The starting design is a nanobody directed at an AlpA phage transcriptional regulator from Ktedonobacter.

Target sequence: MSKLKRKVAVVESVFLTVKDVADLFQVDRSTVYNWMYYAGLPSMRVGRRSRRFERSQIEAWAKSREG

Starting nanobody: DVQLQESGGGSVQAGGSLTLSCTASGLTSGIITMGWYRQAPGKERELIATIYSARLISYKDSVQGRFIITRDNTGDNTKSTVTLQMNRLKPEDTAVYYCNTRDITTRRKTWGQGTRVTVSS

Modelled complex:
């Protein structure tokens, strides 16, 4: 197996995309970007244009918004 | 199991208001979002509003400023009520409105049976 293929599979199994987060919270992708930029939603860059989200971090973030 | 009961649909003239209600029971102690979708005749079901808490609300552009979603935070871990106040209704708001829940951890969705809203011109 190539190292690149293995690394991609690990990222996909552990982290969520913008679309995944939008689907989980039932919002548009633009809302996820607004949360990233203005509401402190934690994310990481992968490559030039990709964002990934760790499930435990976004769950902790959501809980911090319960009040 | 989560169970949903919707109410509040009906007929109204354009410019009028309606309030929809949805009670979810059997909730677990997870992160549960609740939302409203609608489906007009011949069209696909569309998400129109979502709420997790007063700080995490989202609206579709077509209803922004006219519809208000709220969620009852009674502290009961197994029951939650969401309302949708629909103001300045237009004929294009005519649809069946569905409530749902989404458990963020399990990814499970639960749907209500829908309540019909008719807006006459």
């Amino acid at each position: 197996m190539s190292k690149l293929k293995r690394k991609v599979a690990v990222v996909e199994s552990v982290f969520l995309t913008v679309k995944d987060v939008a689907d989980l919270f039932q919002v548009d992708r633009s809302t996820v970007y607004n949360w990233m930029y203005y509401a402190g939603l934690p994310s990481m860059r992968v490559g030039r244009r990709s964002r990934r989200f760790e499930r435990s971090q976004i769950e902790a973030w959501a809980k911090s918004r319960e009040g | 199991d989560v169970q949903l009961q919707e109410s509040g649909g009906g007929s109204v003239q354009a410019g009028g208001s309606l309030t929809l209600s949805c009670t979810a029971s059997g909730l677990t102690s997870g992160i549960i979002t609740m939302g409203w979708y609608r489906q007009a005749p011949g069209k696909e079901r569309e998400l129109i509003a979502t709420i997790y808490s007063a700080r995490l609300i989202s609206y579709k552009d077509s209803v922004q400023g006219r519809f208000i979603i709220t969620r009852d935070n009674t502290g009961d871990n197994t029951k939650s009520t969401v309302t949708l106040q629909m103001n300045r209704l237009k004929p294009e708001d005519t649809a069946v409105y569905y409530c749902n829940t989404r458990d963020i951890t399990t990814r499970r969705k639960t749907w209500g049976q829908g309540t019909r809203v008719t807006v006459s011109s």

Residues are numbered sequentially along each chain, not by an antibody scheme. All structures and binding changes here are computed predictions, not measurements.

The nanobody's CDR1 lies against target Phe25, Glu59, Ala62 and Lys63. CDR2 reaches target Trp35, Trp61, Arg65 and Glu66, while CDR3 covers Leu24 and Phe25. Binder Thr33, Tyr37, Thr50 and Asn100 all hydrogen-bond to target Gln26. Each candidate is built on the incumbent, the best design so far, and compared with it.

## Candidate 1

Can the binder take tyrosine in place of Gly35 without losing predicted affinity?

Result: No, binding likely drops. This glycine only grazes target Gln26, and an aromatic ring may not fit there. The candidate yields no reliable pose to confirm that, so glycine stays.

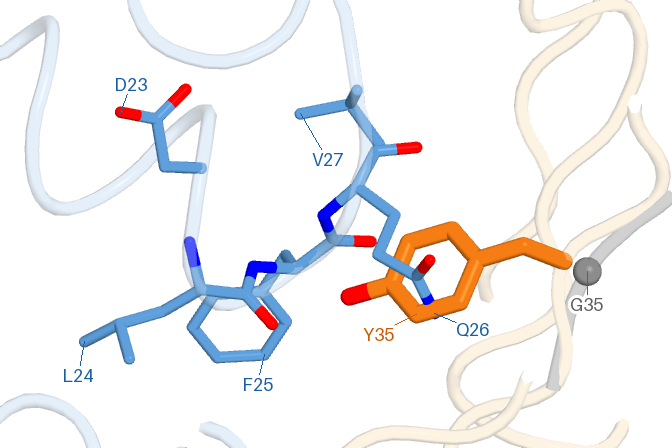
Tyrosine in place of Gly35, overlaid on the earlier pose near target Gln26, with the old side chain gray, the new orange and target residues blue. Only one of the repeated predictions is pictured each time, with dashes for its possible hydrogen bonds; some don't hold up in repeat predictions, and the text doesn't count them.

## Candidate 2

Is methionine in place of binder Thr33 bad news for modelled binding?

Result: No, predicted binding rises. Methionine gives up threonine's hydrogen bond to target Gln26 but still rests on Phe25, whose ring plausibly prefers a longer nonpolar partner. Binder Leu47 also gains contact with target Val27. Met33 joins the incumbent.

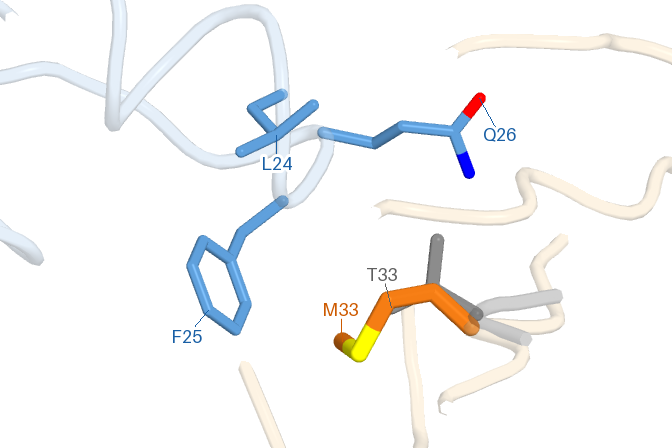
Methionine in place of Thr33, with target Phe25 and Gln26.

## Candidate 3

If the incumbent acquires proline in place of its Arg55, which way does predicted binding move?

Result: Downward, most likely. This CDR2 arginine lies against target Arg65 and hydrogen-bonds to it through its own backbone. Proline, which has no backbone NH, loses the bond and nearly all the contact. Arginine stays.

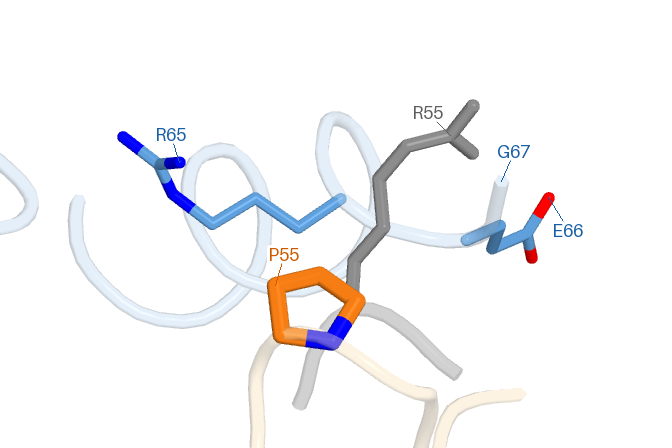
Proline in place of binder Arg55, with target Arg65 and Glu66.

## Candidate 4

Assume the binder gets proline in place of Ala54, glycine in place of Ser58 and valine in place of Ile104. Is binding predicted to drop?

Result: No, it is predicted to rise. Position 54 makes no lasting target contact either way. Glycine surrenders serine's packing on target Val27 and hydrogen bond to Thr31. Valine keeps target Leu24 and Phe25, and its backbone bonds to target Arg55. The gain cannot be assigned to one replacement, and all three carry forward.

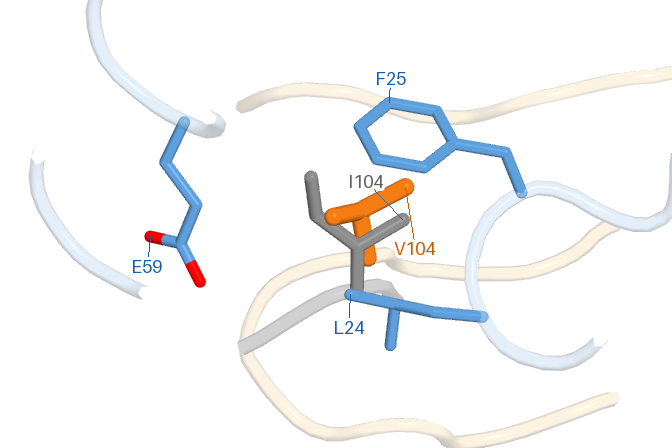
Valine in place of Ile104, with target Leu24, Phe25 and Glu59.

## Candidate 5

Does tryptophan in place of binder Arg107 push predicted affinity up or down?

Result: Down. Tryptophan removes a positive charge near target Arg55 and extends the packing from Leu24 to Leu16, Asp20 and Arg55. However, binder Thr105 loses its hydrogen bond to target Glu59, suggesting that the ring disturbs CDR3. Arg107 stays.

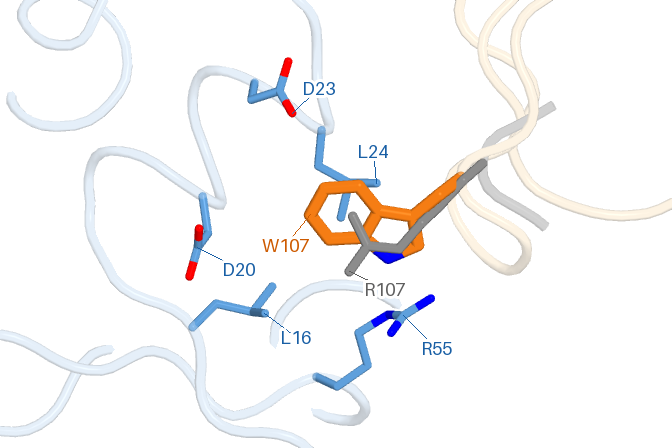
Tryptophan in place of Arg107, with target Leu16, Asp20, Leu24 and Arg55.

## Candidate 6

Can the binder take arginine in place of Ser53, glutamate in place of Arg55 and tyrosine in place of Ile57 at no predicted cost?

Result: No, binding likely drops sharply. Arg53 trades serine's hydrogen bond to the target Arg65 backbone for one to Ala62, and brings like charge near Arg65. Glu55 loses arginine's bonds to target Arg65 and Glu66. Tyr57 adds a backbone bond to target Trp35, but the set is dropped.

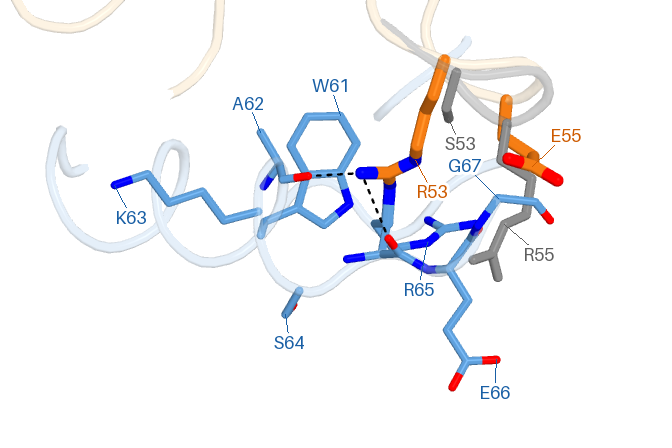
Arginine in place of Ser53 and glutamate in place of binder Arg55, with target Ala62, Arg65 and Glu66.

## Candidate 7

Does lysine in place of binder Arg102 spell trouble for modelled binding?

Result: No, the prediction is neutral. Arginine hydrogen-bonds to the backbones of target Asp23 and Leu24. Lysine keeps the first bond and still touches Leu24 and Gln26, which apparently suffices. The incumbent stands.

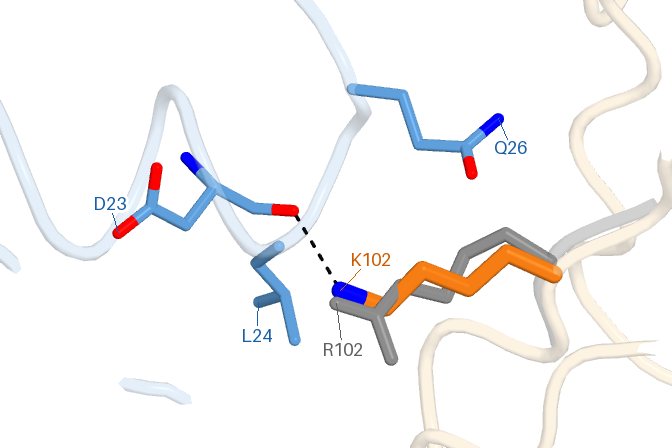
Lysine in place of Arg102, with target Asp23, Leu24 and Gln26.

## Candidate 8

With methionine in place of Leu56, histidine in place of Asn100 and glutamine in place of Arg102, where does the binder's predicted affinity go?

Result: Probably nowhere. Methionine keeps target Trp35, Trp61 and Ala62, exchanging Arg65 for Phe25. Histidine loses the hydrogen bond to target Gln26, while glutamine preserves both of arginine's bonds to the target backbone. Gains and losses could be cancelling, and none carries forward.

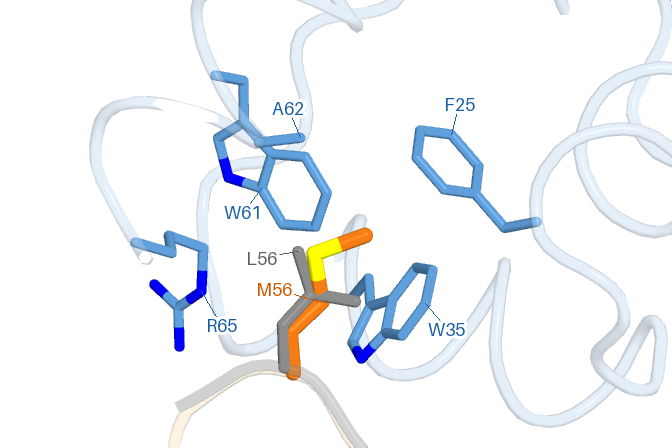
Methionine in place of Leu56, with target Phe25, Trp35, Trp61 and Ala62.

## Candidate 9

Suppose the binder has isoleucine in place of Leu56, leucine in place of Gly58 and isoleucine in place of Arg102. Is binding predicted to fall?

Result: Yes, steeply. No dependable pose emerges, so the cause is uncertain. Leucine may crowd target Val27 and Thr31, and Ile102 cannot make arginine's side-chain hydrogen bonds. The incumbent stands.

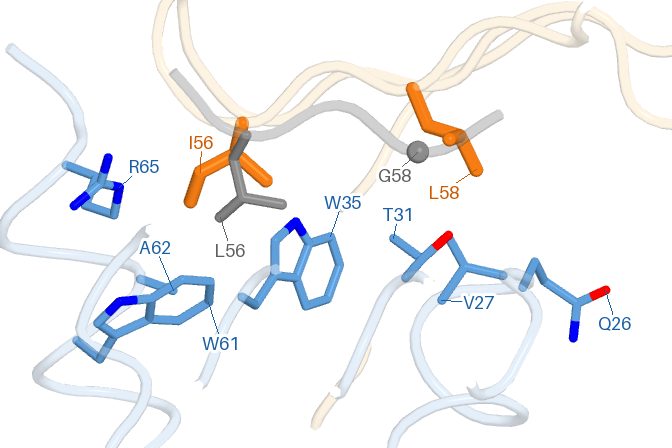
Isoleucine in place of Leu56 and leucine in place of Gly58, with target Val27, Thr31, Trp35 and Trp61.

## Candidate 10

Would isoleucine in place of binder Arg55 raise or lower predicted affinity?

Result: Lower it. Isoleucine still touches target Arg65, but the hydrogen bonds to Arg65 and the Glu66 backbone disappear. As with proline, a nonpolar residue seems a poor substitute, and arginine stays.

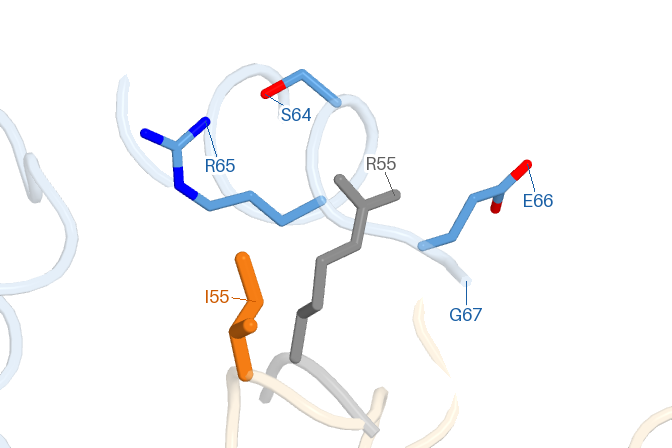
Isoleucine in place of binder Arg55, with target Arg65 and Glu66.

## Candidate 11

Is alanine in place of binder Gly58 a safe order, going by the prediction?

Result: No, binding likely weakens. The added methyl group meets target Val27, but binder Leu56 loses contact with target Arg65. Even a small side chain may nudge CDR2 out of position, so glycine stays.

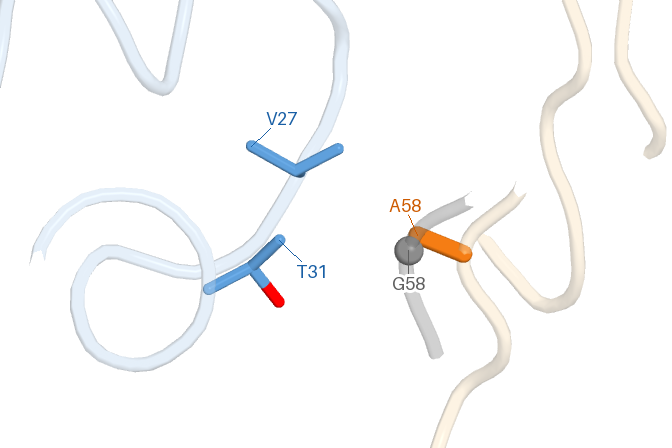
Alanine in place of Gly58, with target Val27 and Thr31.

## Candidate 12

Is phenylalanine in place of binder Val104 bad news for modelled binding?

Result: Yes, predicted binding suffers. The ring keeps target Leu24 and Phe25 and reaches Ile58 and Glu59. Yet binder Thr105 loses its bond to Glu59, and binder Ile31 leaves target Ala62. The extra bulk probably displaces its neighbours, and valine stays.

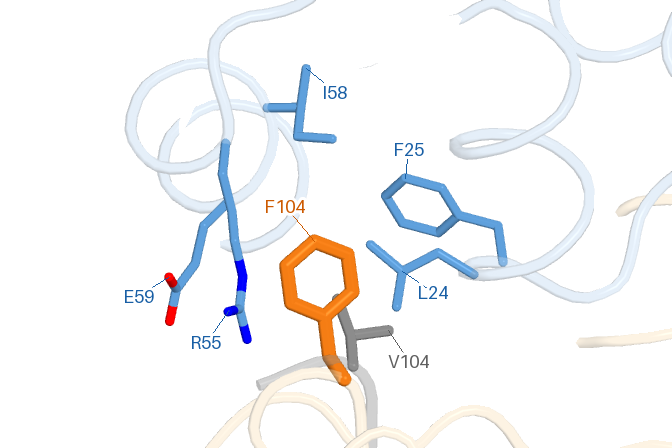
Phenylalanine in place of Val104, with target Leu24, Phe25, Ile58 and Glu59.

## Candidate 13

If the incumbent gains tryptophan in place of Gly30, asparagine in place of Arg55 and asparagine in place of Lys109, which way does predicted binding go?

Result: Downward, most likely. Tryptophan turns a glancing contact with target Lys63 into packing and a backbone bond. Asn55 holds target Arg65 but loses the bond to Glu66, and position 109 still only brushes target Gln26. No single cause stands out, and the set is dropped.

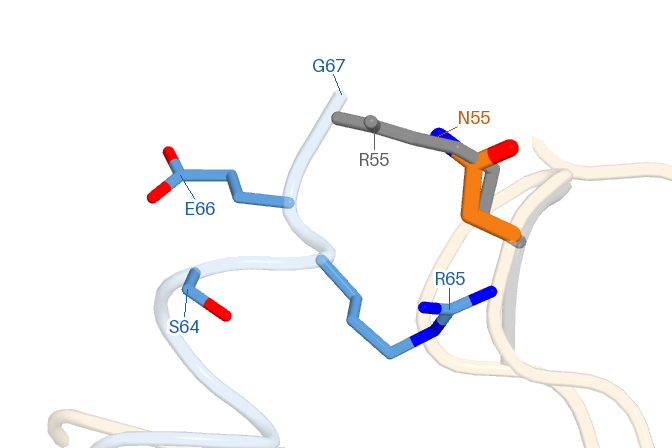
Asparagine in place of binder Arg55, with target Arg65 and Glu66.

## Candidate 14

Assume asparagine goes in place of binder Gly58. Is binding predicted to drop?

Result: Yes, by a large margin. Asparagine settles against target Val27 and Thr31 and hydrogen-bonds to Thr31, so its contacts do not explain the loss. Together with alanine, it suggests a need for glycine's smallness or flexibility. Glycine stays.

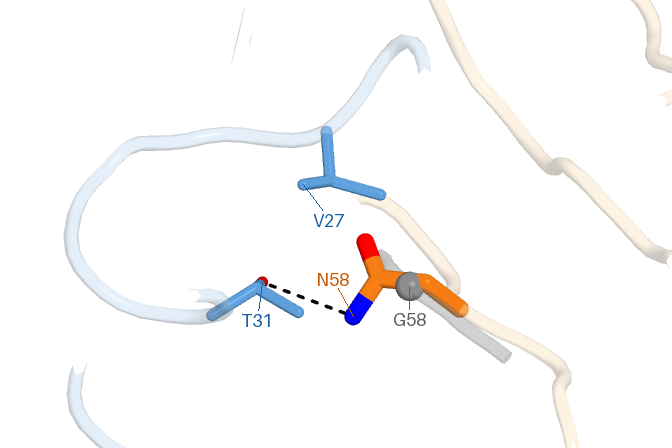
Asparagine in place of Gly58, with target Val27 and Thr31.

## Candidate 15

Do aspartate in place of Arg55, valine in place of Gly58 and glutamine in place of Val104 move the binder's predicted affinity up or down?

Result: Far down. There is no trustworthy pose to inspect. Position 58 again gains bulk, position 55 reverses charge, and a polar amide replaces the valine facing target Leu24 and Phe25. Any could contribute, and none is kept.

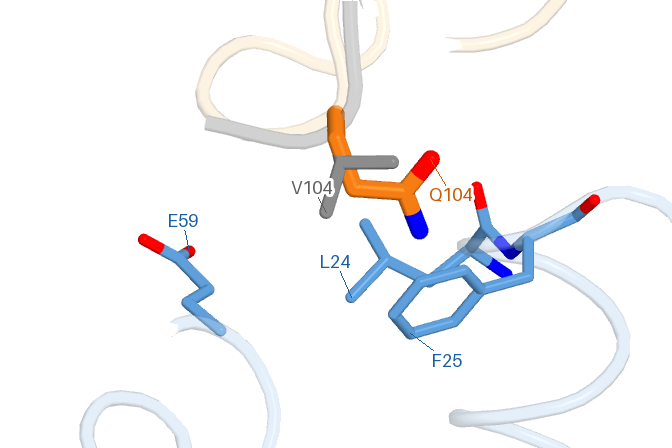
Glutamine in place of Val104, overlaid on the earlier pose with target Leu24 and Phe25.

## Candidate 16

Can the binder take leucine in place of Asn100 without losing predicted affinity?

Result: Yes, binding should improve. Leucine packs against target Gln26 where asparagine made a hydrogen bond, and binder Arg102 gains a salt bridge to target Asp23. With other polar partners available, Gln26 may benefit more from nonpolar cover. Leu100 joins the incumbent.

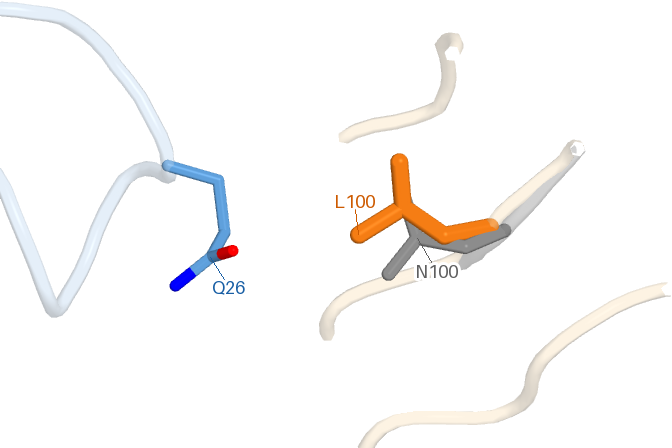
Leucine in place of Asn100, with target Gln26.

## Candidate 17

Are phenylalanine in place of Tyr52, proline in place of Leu56 and alanine in place of Arg102 bad news for the binder's modelled affinity?

Result: Yes, predicted binding suffers greatly. No credible pose forms, so explanations are tentative. The set removes the hydroxyl suited to bonding target Glu66, the leucine against Trp35 and Trp61, and the arginine paired with Asp23. The incumbent stands.

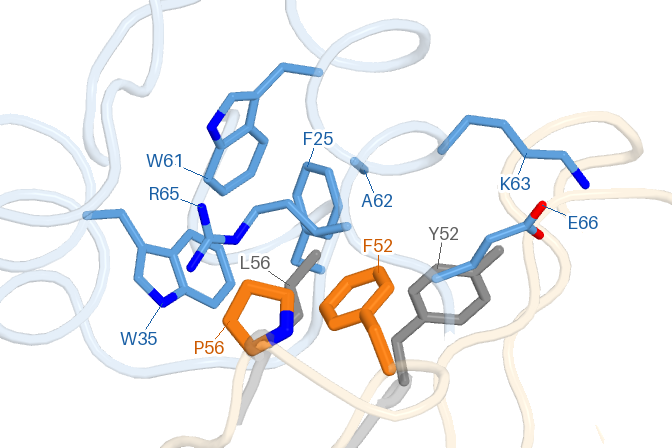
Proline in place of Leu56 and phenylalanine in place of Tyr52, overlaid on the earlier pose with target Trp35, Trp61 and Glu66.

## Candidate 18

With threonine in place of Met33, asparagine in place of Leu100 and isoleucine in place of Val104, where does the binder's predicted affinity head?

Result: Steeply downward, most likely. These starting residues restore two hydrogen bonds to target Gln26, but position 104 loses contact with target Glu59, and binder Arg102 loses its bond to the target Asp23 backbone. This fits the earlier gains from nonpolar residues at 33 and 100, and the incumbent stands.

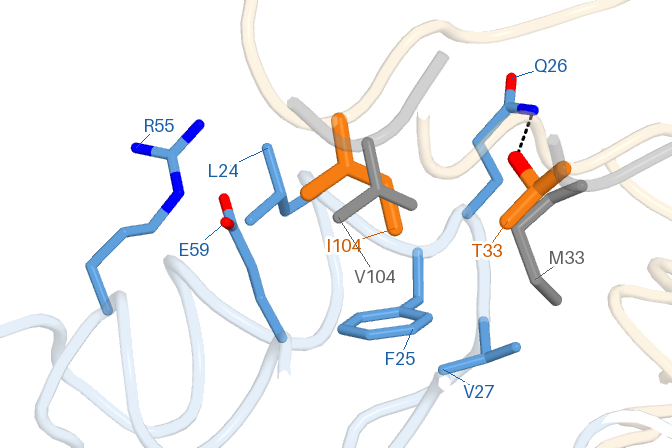
Isoleucine in place of Val104 and threonine in place of Met33, with target Leu24, Phe25, Gln26 and Glu59.

## What the predictions favor

The best design is candidate 16, carrying Met33, Pro54, Gly58, Leu100 and Val104. It is predicted to bind far better than the start, with a confidently modelled interface.

Final sequence: DVQLQESGGGSVQAGGSLTLSCTASGLTSGIIMMGWYRQAPGKERELIATIYSPRLIGYKDSVQGRFIITRDNTGDNTKSTVTLQMNRLKPEDTAVYYCLTRDVTTRRKTWGQGTRVTVSS

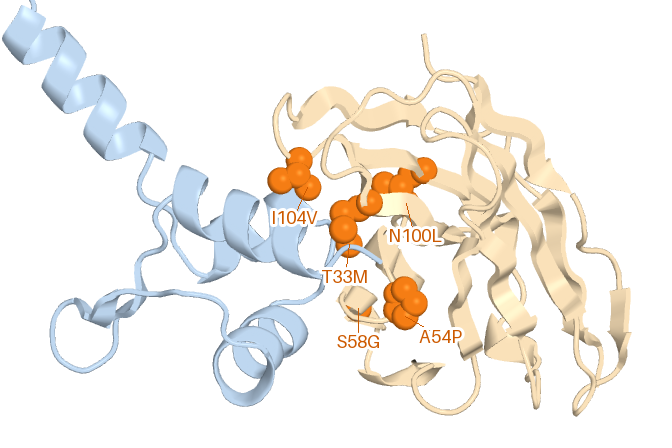
The final complex, with the target pale blue, the binder pale orange and side chains that differ from the start as orange spheres.

The predictions favor nonpolar cover over target Leu24, Phe25 and Gln26, supplied by binder Met33, Leu100 and a compact Val104, while binder Tyr37 and Thr50 keep hydrogen bonds to Gln26. Binder position 102 suits a long hydrogen-bond donor, arginine or lysine, reaching target Asp23. In CDR2, they favor Arg55 beside target Arg65 despite the like charge, and glycine at 58. Binder Leu56 against target Trp35 and Trp61, and Tyr52 against Glu66, also carry the interface, though neither is tested alone.

The replacements to avoid, by these predictions, are added side chains at binder 58, proline or isoleucine at 55, and large aromatic rings at 35, 104 and 107. On this target, extra contacts or hydrogen bonds often fail to improve predicted binding.